# Side-chain changes in an antibody Fv modelled against ribonuclease VapC

The starting design is an antibody Fv whose heavy and light chains both rest against ribonuclease VapC from the Terrabacteria group. All structures here are predictions, and each outcome comes from a computed assessment of the interface, not from measurement.

Target sequence: MSNYICLDTSVLVKFLTGEEGSDKATALLQRVIRNRQLIVLPAFAWAEVGSVLRKKRRRGELAVQEADDLWLEFRQFPGVEYLGDDVIMDRAWKISRYFDLPTLYDAAFMAVAEVVAERTGEECEYWTADGKLVNILGGKRKYVKLLGT

Starting design: VH: DVQLQESGPSLVKPSQTLSLTCSVTGDPAALGRLSWIRKFPGNRLEYMGYVSLIGLTYYNPSLKSRISITRDTSKNQYYLDLNSVTTEDTATYYCANMRKGYWGQGTLVTVSA VL: DIVLTQSPATLSVTPGNSVSLSCRASQSVSKFLHWYQQKSHESPRLLIKAASTRVSGIPSRFSGSGSGTDFTLSINSVETEDFGMYFCQQYQTSPYTFGGGTKLEIK

Predicted starting complex, target first:
């Protein structure tokens, strides 16, 4: 079993909010915590998570207290490490070009997973709820896992 | 689907600790933040607190010196401890996932000598 | 703590008639108010979330309205299965608080 996992922002937010359709994200996070896996993320990921929570609060999907509590919970996640060096940035650019992705956000998560796997010799899965991304990848990156319905 | 079930003693003596268990069955993916709520005689409801999947807790300030909410992810169980109880803690106790709307059936705990 | 005041305490109604239940908050809770139904010795059942959003599976005769401090649960054409206690609950500010309830009973 790998000691490392990369989780997309959408997966993290689904877990935090506990909204409809979040059961699979919750189960995944339980497994991560139970197995003591280190969550590896792009350096911008905390801002992306925070921005989604802020948008949900501003749209009235979360109460003020709910958003504050979820932000605290995210910051208290055990075993989170942020990566953002030049190797990661270069890899993200190459991934984005290879698959012709419209932005670097997905590619940055993939880059973290790839670079961590290379540096540690262990697999690092990247879990996403984005079925369109998984379809674009066409099975060419086996470490990418689609969060089930 | 998720089912929540409270269990524990129905009678507790004053000054003792009231300890309850919430067992969660069905799809474990529905496990997450779990709250405890109690209903007093006379139909007054009180929100007691919660514990998150990562163990972060919130306690109602009225209870904060006496309450502990914990969890065991390997057993899919959540626990409520309420210390130094008095007869005024007599109530029906519920565990719930408030955001998803899942509630247990409730368990009546009587505090009397 | 935000106090929720429900009125009336008891509401007697003949099945087929319509009723409105009131919940007033001591300070604004925006739209972050739930309505629950609770029958004797049962757990609360969530009817309306966020003031006006009916939960899946709840009959269309139930509706909620209001924002800020004044909220209403409406039941059009009350059915015999609707009798029981109704509570409002706010989640704008911790601690979450509940109203004292309205008992809906047969006239």
């Amino acid at each position: 079993m790998s000691n490392y996992i990369c989780l997309d922002t959408s997966v993290l937010v689904k877990f935090l909010t506990g909204e409809e359709g979040s059961d699979k994200a919750t189960a995944l996070l339980q497994r991560v915590i139970r197995n003591r896996q280190l969550i590896v993320l792009p350096a911008f990921a905390w801002a992306e998570v925070g921005s989604v929570l802020r948008k949900k609060r501003r749209r009235g999907e979360l109460a003020v207290q709910e958003a504050d509590d979820l932000w605290l919970e995210f910051r208290q996640f055990p075993g989170v490490e942020y990566l953002g060096d030049d190797v990661i940035m270069d890899r993200a650019w190459k991934i984005s070009r290879y698959f012709d992705l419209p932005t670097l956000y997905d590619a940055a998560f993939m880059a973290v997973a790839e670079v961590v796997a290379e540096r540690t010799g262990e697999e690092c899965e990247y879990w996403t709820a984005d079925g369109k991304l998984v379809n674009i990848l066409g099975g060419k990156r086996k470490y990418v896992k689609l969060l089930g319905t | 689907d998720v089912q929540l079930q409270e269990s524990g003693p129905s009678l507790v003596k004053p000054s003792q600790t009231l300890s309850l268990t919430c067992s969660v069955t069905g799809d474990p993916a529905a496990l997450g933040r779990l709250s405890w709520i109690r209903k007093f005689p006379g139909n007054r409801l009180e929100y007691m607190g919660y514990v998150s999947l990562i163990g972060l807790t919130y306690y109602n300030p009225s209870l904060k010196s006496r309450i502990s909410i914990t969890r065991d992810t390997s057993k899919n169980q959540y626990y409520l401890d309420l210390n130094s109880v008095t007869t005024e803690d007599t109530a029906t106790y519920y565990c719930a996932n408030m955001r998803k709307g899942y509630w247990g059936q409730g368990t009546l705990v009587t505090v009397s000598a | 703590d935000i106090v929720l005041t429900q009125s009336p305490a008891t509401l007697s109604v003949t099945p087929g008639n319509s009723v409105s239940l009131s919940c007033r908050a001591s300070q604004s809770v925006s739209k972050f108010l739930h309505w629950y139904q609770q029958k004797s010795h049962e757990s609360p059942r969530l009817l309306i979330k966020a003031a006006s959003t009916r939960v899946s599976g709840i009959p269309s005769r139930f509706s909620g309205s209001g924002s800020g401090t004044d909220f209403t649960l409406s039941i059009n054409s009350v059915e015999t299965e609707d009798f029981g206690m109704y509570f409002c609950q706010q989640y704008q500010t911790s601690p979450y608080t509940f109203g004292g309830g309205t008992k809906l009973e047969i006239k």

Numbering runs sequentially along each chain, without a standard antibody scheme. Residues marked heavy-chain or light-chain belong to the binder.

In CDR-H2, heavy-chain Leu53 lies against the target's helical residues Phe15, Leu29, Gln30 and Ile33, while heavy-chain Ile54 reaches the Phe77–Pro78 loop. Heavy-chain Arg33, Arg99 and Lys100 form salt bridges with target Glu73, Glu66 and Asp23, respectively. Light-chain Lys31 and Phe32 cover the target loop around Gly60, and CDR-L3 meets Gln65 and Glu66 on the following helix.

## Trial 1

Changing heavy-chain arginine 99 to asparagine and light-chain threonine 93 to valine probably makes a worse binder than the starting design, which is kept.

In CDR-H3, Arg99 pairs with target Glu66 and hydrogen-bonds to the backbone of target Thr17. The shorter, neutral asparagine does neither, which is the likeliest cause of the decline. Light-chain Val93 only grazes target Gln65, as threonine does, and a new backbone hydrogen bond between light-chain Gln92 and Gln65 does not appear to compensate.

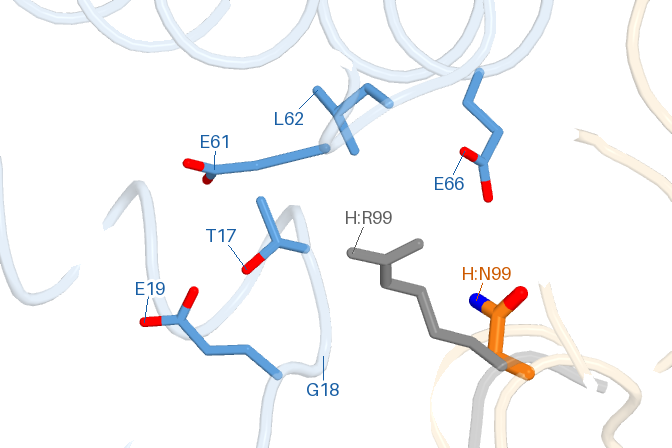
Heavy-chain arginine 99 to asparagine near target Thr17 and Glu66, with the old side chain gray, the new one orange and target residues blue. Here and below, any dashes link polar atoms that lie close in one sampled model; the text goes by what most predictions agree on, which may be fewer bonds.

## Trial 2

Applied together, heavy-chain leucine 56 to isoleucine, light-chain valine 29 to isoleucine and light-chain serine 94 to lysine are predicted to benefit binding greatly. All three are carried forward.

In CDR-L3, Ser94 simply rests against target Gln65, whereas Lys94 makes a backbone hydrogen bond to it and extends a positive charge to target Asp69, forming a salt bridge. Heavy-chain Ile56 keeps contact with target Glu73 and exchanges Leu72 for Gln76. Light-chain residue 29 has no persistent target contact in either form. Elsewhere, heavy-chain Lys100 and Tyr102 gain hydrogen bonds to target Thr26 and Asp23, respectively. The new charge pair is a plausible contributor, but no change is tested alone.

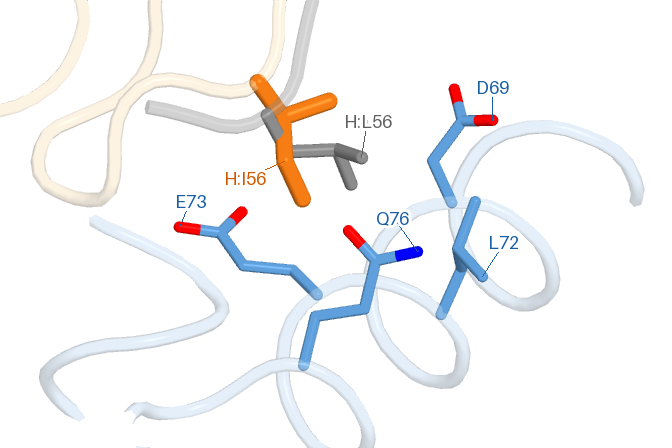
Heavy-chain leucine 56 to isoleucine, with target Leu72, Glu73 and Gln76.

## Trial 3

A binder with heavy-chain arginine 33 to glycine, heavy-chain leucine 53 to asparagine and light-chain phenylalanine 32 to leucine is predicted to be far weaker than the best design so far. It is set aside.

The variant has no reliably modelled placement on the target, so its contacts are unknown. Glycine cannot reproduce the salt bridge to target Glu73, asparagine brings a polar amide to the largely nonpolar patch at Phe15 and Ile33, and leucine removes the aromatic ring from Gly60, Leu62 and Ala63. Any or all of these could matter.

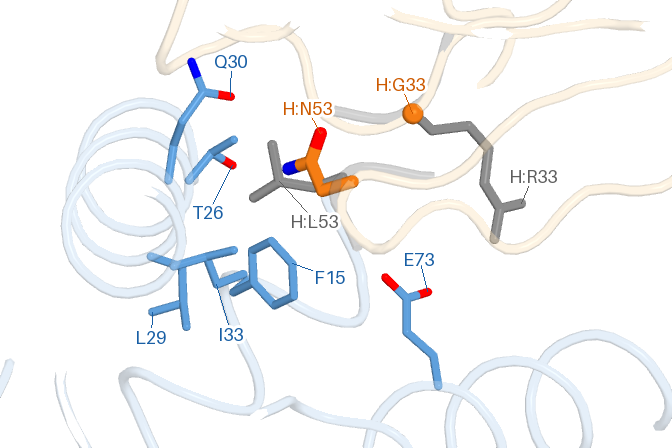
Heavy-chain leucine 53 to asparagine and arginine 33 to glycine, laid onto the earlier design's pose, with target Phe15, Ile33 and Glu73.

## Trial 4

In the variant with heavy-chain isoleucine 54 to tyrosine, heavy-chain arginine 99 to glutamine and light-chain tyrosine 96 to asparagine, predicted recognition of the target is poorer than in the best design so far. None of the changes is kept.

Tyr54 retains target Phe77 and Pro78 but trades Glu73 and Gln76 for Phe15, Leu29 and Ile33, while its neighbour, heavy-chain Leu53, loses Leu29. Gln99 preserves the hydrogen bond to the target's Thr17 backbone but has no charge to offer Glu66. Light-chain Asn96 replaces a faint contact with target Asp69 by a hydrogen bond to Gln65. The missing salt bridge recalls trial 1, although crowding by the tyrosine may also contribute.

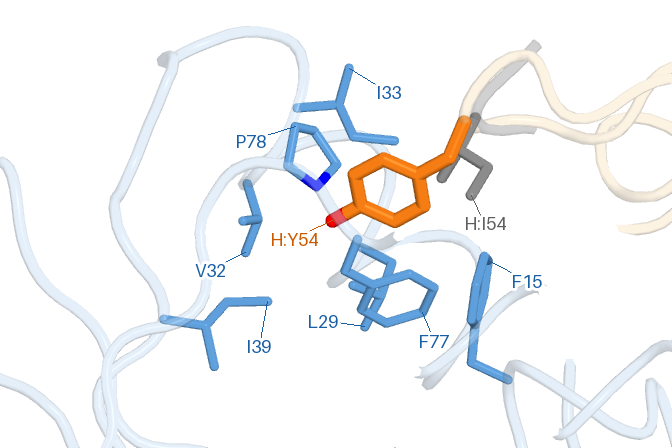
Heavy-chain isoleucine 54 to tyrosine among target Phe15, Leu29, Ile33, Phe77 and Pro78.

## Trial 5

Changing heavy-chain leucine 53 to isoleucine and heavy-chain lysine 100 to tyrosine gives what is expected to be a much worse binder, so the trial 2 design stands.

Isoleucine branches closer to the backbone than leucine, and here it keeps target Phe15 and Gln30 but loses Leu29 and Ile33. Tyr100 hydrogen-bonds to target Ser22, giving up the lysine's salt bridge to Asp23 and its contacts with Gly18 and Thr26. CDR-H1 contacts also shift, placing heavy-chain Asp27 near the like-charged Asp23. Both reduced nonpolar contact and poorer charge matching could explain the result.

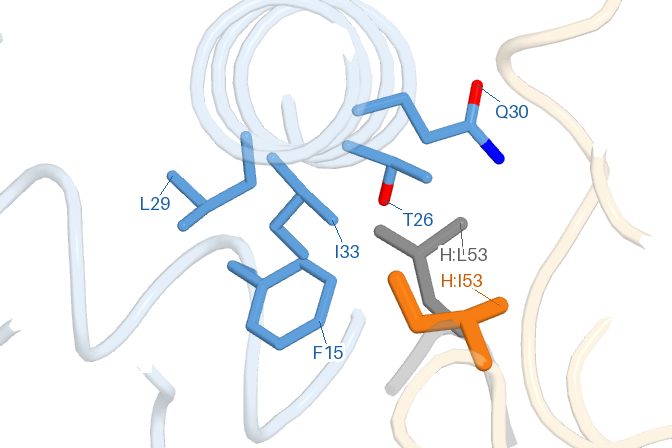
Heavy-chain leucine 53 to isoleucine, with target Phe15, Leu29, Gln30 and Ile33.

## Trial 6

Applied to the best design so far, heavy-chain arginine 99 to glycine, light-chain lysine 31 to methionine and light-chain tyrosine 91 to arginine are predicted to be detrimental to binding. They are discarded.

Gly99 makes a backbone hydrogen bond with target Glu20 in place of the arginine's links to Thr17 and Glu66. Met31 still touches target Gly60 but lacks the amino group that bonds to its backbone. Arg91 leaves Glu66, where the tyrosine ring sits, and only brushes Ala63. Adding an arginine nearby thus does not restore the charge pair with Glu66.

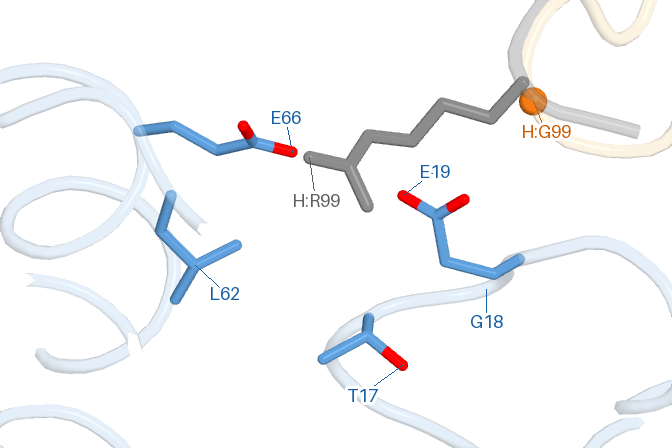
Heavy-chain arginine 99 to glycine, with target Thr17, Gly18 and Glu66.

## Trial 7

The binder with light-chain glutamine 92 to aspartate is predicted to be stronger than the best design so far, and takes its place.

This CDR-L3 position is peripheral. Glutamine lightly touches target Ala63, Val64 and Gln65, and aspartate just as lightly touches Ala63 and Gln65. Heavy-chain Arg99 gains a hydrogen bond to the backbone of target Leu16, which may indicate an indirect effect. The aspartate's own contacts do not explain the gain.

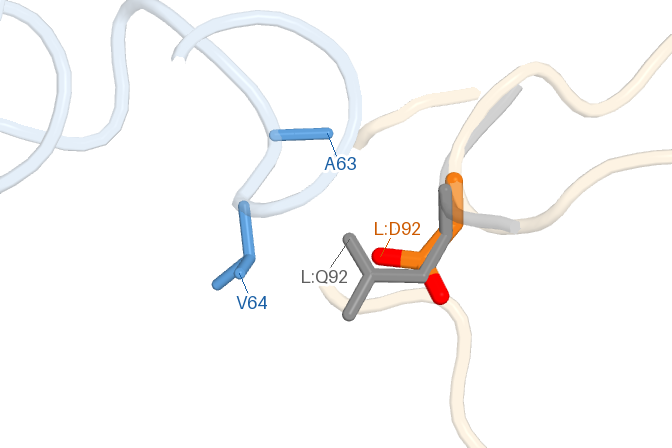
Light-chain glutamine 92 to aspartate beside target Ala63 and Val64.

## Trial 8

With heavy-chain glycine 32 to leucine, heavy-chain serine 52 to threonine and light-chain threonine 93 to leucine, modelled recognition of the target is poorer. The trial 7 design is retained.

Each new side chain makes fuller contact than its predecessor: Leu32 with target Phe15, Thr52 with Glu73 and Leu93 with Gln65. However, heavy-chain Leu53 loses target Leu29, and heavy-chain Lys100 and Tyr102 lose their hydrogen bonds to Thr26 and Asp23. The added bulk may disturb the surrounding fit.

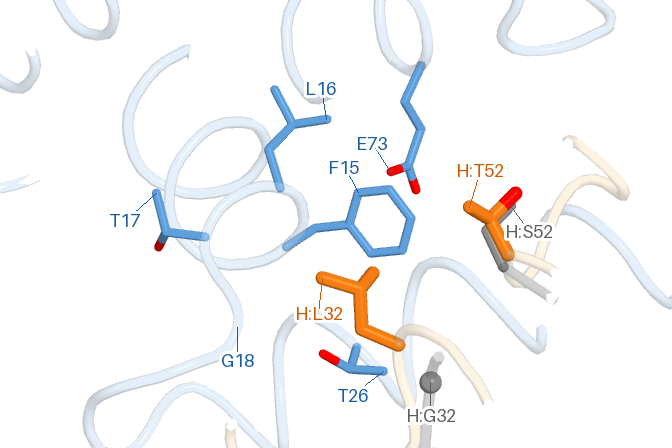
Heavy-chain glycine 32 to leucine and serine 52 to threonine, with target Phe15, Thr26 and Glu73.

## Trial 9

On its own, light-chain threonine 93 to leucine is probably neutral for binding, and it is not adopted.

Leucine again lies more fully against target Gln65 than threonine does, but a nonpolar side chain may gain little from this polar partner. The result suggests that the decline in trial 8 involves one or both heavy-chain changes.

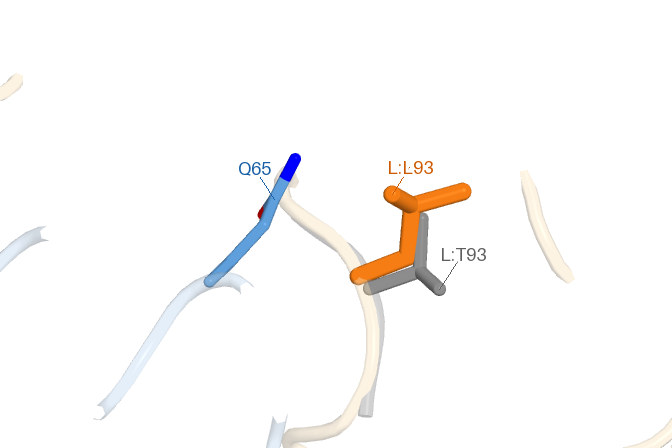
Light-chain threonine 93 to leucine beside target Gln65.

## Trial 10

Introduced together, heavy-chain glycine 32 to asparagine and heavy-chain tyrosine 102 to proline are predicted to benefit binding. Both join the best design so far.

In CDR-H1, Gly32 has only a glancing contact with target Thr26. Asn32 lies against target Phe15 and hydrogen-bonds to its backbone, which the leucine side chain of trial 8 cannot do. Heavy-chain Ile54 also gains contact with Phe15. Pro102 gives up the tyrosine's contact and hydrogen bond with target Asp23, and heavy-chain Lys100 loses its bond to Thr26, so those interactions appear dispensable here. A closer fit around Phe15 is a reasonable explanation, though the proline's share is unknown.

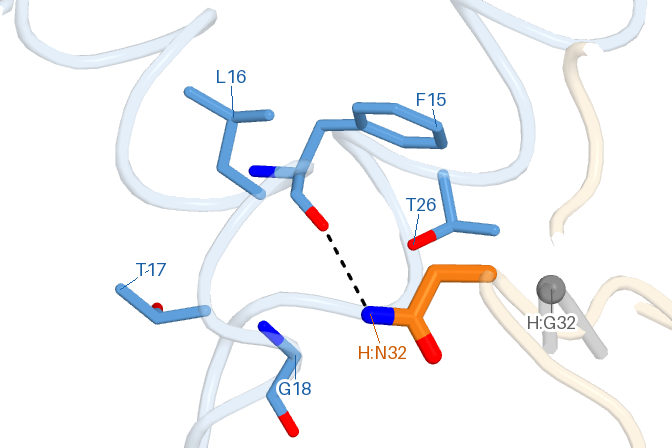
Heavy-chain glycine 32 to asparagine, with target Phe15, Leu16 and Thr26.

## Trial 11

A binder with heavy-chain leucine 31 to tyrosine, leucine 53 to tyrosine and arginine 99 to histidine is predicted to be weaker than the best design so far, which stays unchanged.

Tyr31 remains marginal, near target Thr26 and Gln30. Tyr53 gains a hydrogen bond to target Arg34 but leaves Phe15. His99, shorter than arginine and mostly uncharged, reduces the Glu66 salt bridge to a hydrogen bond and loses Thr17. Heavy-chain Arg33 gains a salt bridge to target Asp69, but CDR-H1 sheds contacts with Thr26 and Ala27 and brings heavy-chain Asp27 near target Asp23. These losses seem to outweigh the gains.

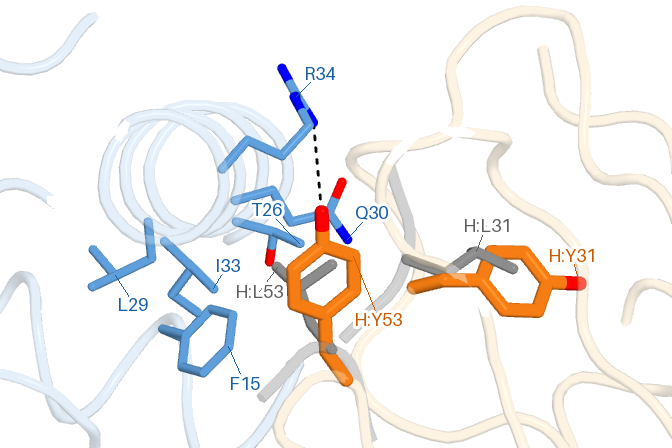
Heavy-chain leucine 53 to tyrosine and leucine 31 to tyrosine, with target Phe15, Thr26, Gln30, Ile33 and Arg34.

## Trial 12

In the variant with heavy-chain arginine 33 to histidine, tyrosine 50 to histidine and arginine 99 to tyrosine, recognition is computed to be poorer than in the best design so far. It is not pursued.

His33 hydrogen-bonds to target Glu73 without the former salt bridge, and Tyr99 only skims Thr17, Gly18 and Glu66. His50 loses a slight contact with target Asp69. Heavy-chain Asn32 also loses its hydrogen bond to target Phe15, and heavy-chain Ile54 its contact there. Removing positive charge from this acidic face is a likely cause.

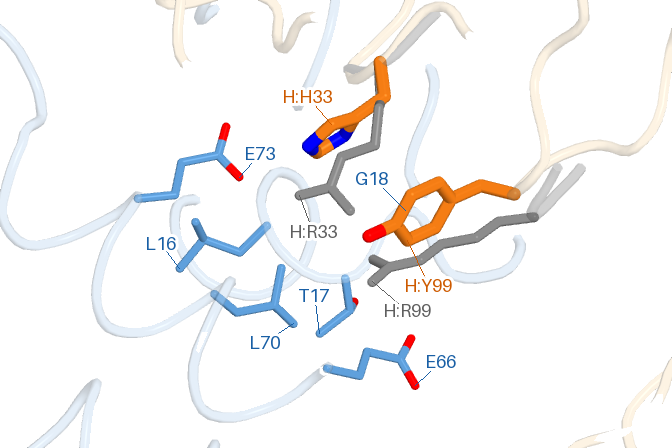
Heavy-chain arginine 99 to tyrosine and arginine 33 to histidine, with target Thr17, Glu66 and Glu73.

## Trial 13

Heavy-chain leucine 53 to methionine is probably a neutral change for binding, and leucine is kept.

The flexible, nonpolar methionine preserves contact with target Phe15, Gln30 and Ile33 and adds Leu29, while heavy-chain Ile54 loses Phe15. These effects may roughly cancel. Unlike the isoleucine and tyrosine tried here, methionine spans both Phe15 and Ile33.

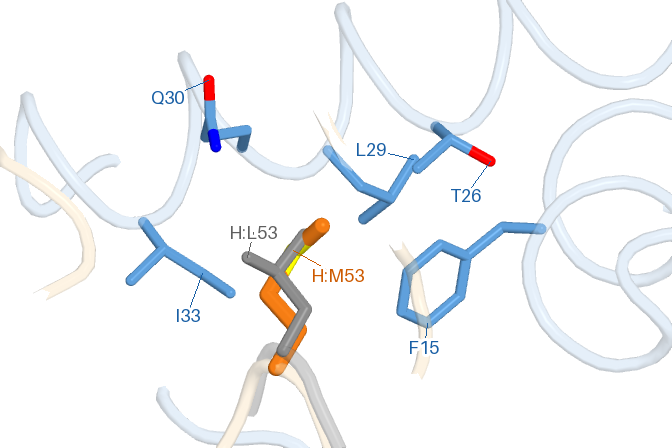
Heavy-chain leucine 53 to methionine, with target Phe15, Leu29, Gln30 and Ile33.

## Trial 14

Applied to the best design so far, heavy-chain serine 52 to tyrosine is predicted to harm binding, and serine is retained.

By this stage, Ser52 in CDR-H2 hydrogen-bonds to target Glu73. Tyrosine instead lays its ring against Leu70 and Glu73, and heavy-chain Arg33 loses its salt bridge to that glutamate. In the heavy-chain framework, Asn76 loses a hydrogen bond to target Arg34, while Thr73 gains one to Gln30. The ring apparently displaces polar interactions worth more than its added contact.

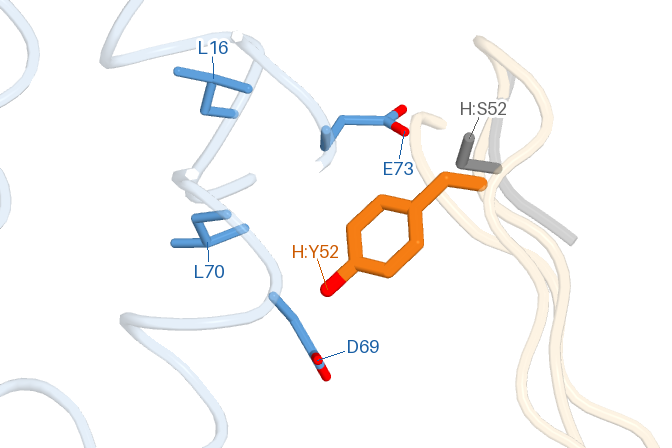
Heavy-chain serine 52 to tyrosine, with target Leu70 and Glu73.

## Trial 15

A binder with heavy-chain arginine 33 to phenylalanine, light-chain phenylalanine 32 to tryptophan and light-chain threonine 93 to histidine is expected to be weaker than the best design so far. The changes are dropped.

Phe33 contacts target Asp69, Leu70 and Glu73, placing a nonpolar ring beside carboxylates where arginine supplies a countercharge. Trp32 covers the same target residues as phenylalanine, and His93 loses a faint contact with Gln65. Heavy-chain Asn32 loses its bond to target Phe15, and heavy-chain Asp27 again approaches target Asp23. The lost salt bridge is the leading suspect, though it is not isolated.

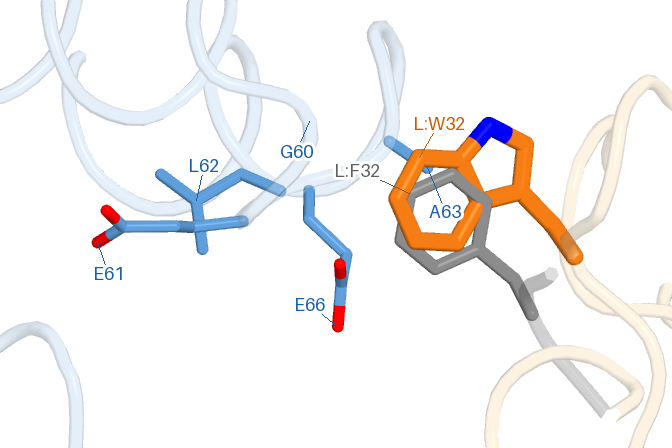
Light-chain phenylalanine 32 to tryptophan, with target Gly60, Leu62 and Ala63.

## The final design and what the target favors

The best design overall comes from trial 10. It is predicted to bind far better than the start, with a confidently modelled interface. It carries heavy-chain Asn32, Ile56 and Pro102 and light-chain Ile29, Asp92 and Lys94.

Final design: VH: DVQLQESGPSLVKPSQTLSLTCSVTGDPAALNRLSWIRKFPGNRLEYMGYVSLIGITYYNPSLKSRISITRDTSKNQYYLDLNSVTTEDTATYYCANMRKGPWGQGTLVTVSA VL: DIVLTQSPATLSVTPGNSVSLSCRASQSISKFLHWYQQKSHESPRLLIKAASTRVSGIPSRFSGSGSGTDFTLSINSVETEDFGMYFCQQYDTKPYTFGGGTKLEIK

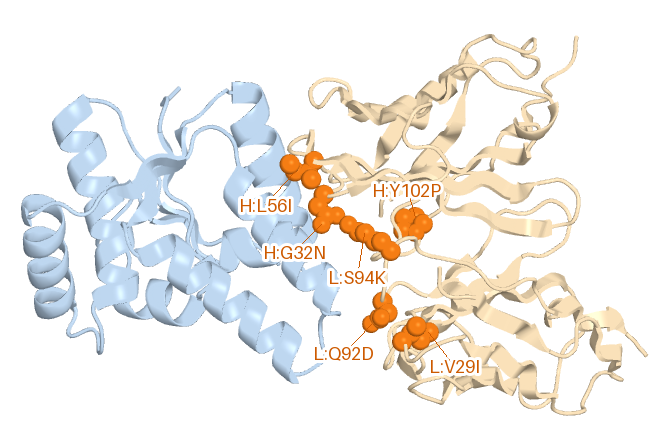
The final complex, with the target pale blue, the binder pale orange and side chains that differ from the start as orange spheres.

The predictions favor long, positive side chains facing the target's acidic residues: heavy-chain Arg33 at Glu73, heavy-chain Arg99 at Glu66, heavy-chain Lys100 at Asp23 and light-chain Lys94 at Asp69. Every variant replacing one of these heavy-chain residues fares worse, although each also contains other changes.

At the patch around target Phe15 and Ile33, they favor leucine or methionine at heavy-chain 53, with heavy-chain Ile54 extending to Phe77 and Pro78. Compact polar residues suit the edges, with heavy-chain Asn32 bonding to the Phe15 backbone and heavy-chain Ser52 to Glu73. Light-chain Lys31 and Phe32 hold the Gly60 loop in the best design, and aspartate is preferred to glutamine at light-chain 92 for reasons the contacts leave unclear.

The models argue against trading salt bridges for neutral contacts, placing a bulky ring at heavy-chain 52, or letting heavy-chain Asp27 approach target Asp23. Extra nonpolar contact at light-chain 93 brings no predicted benefit.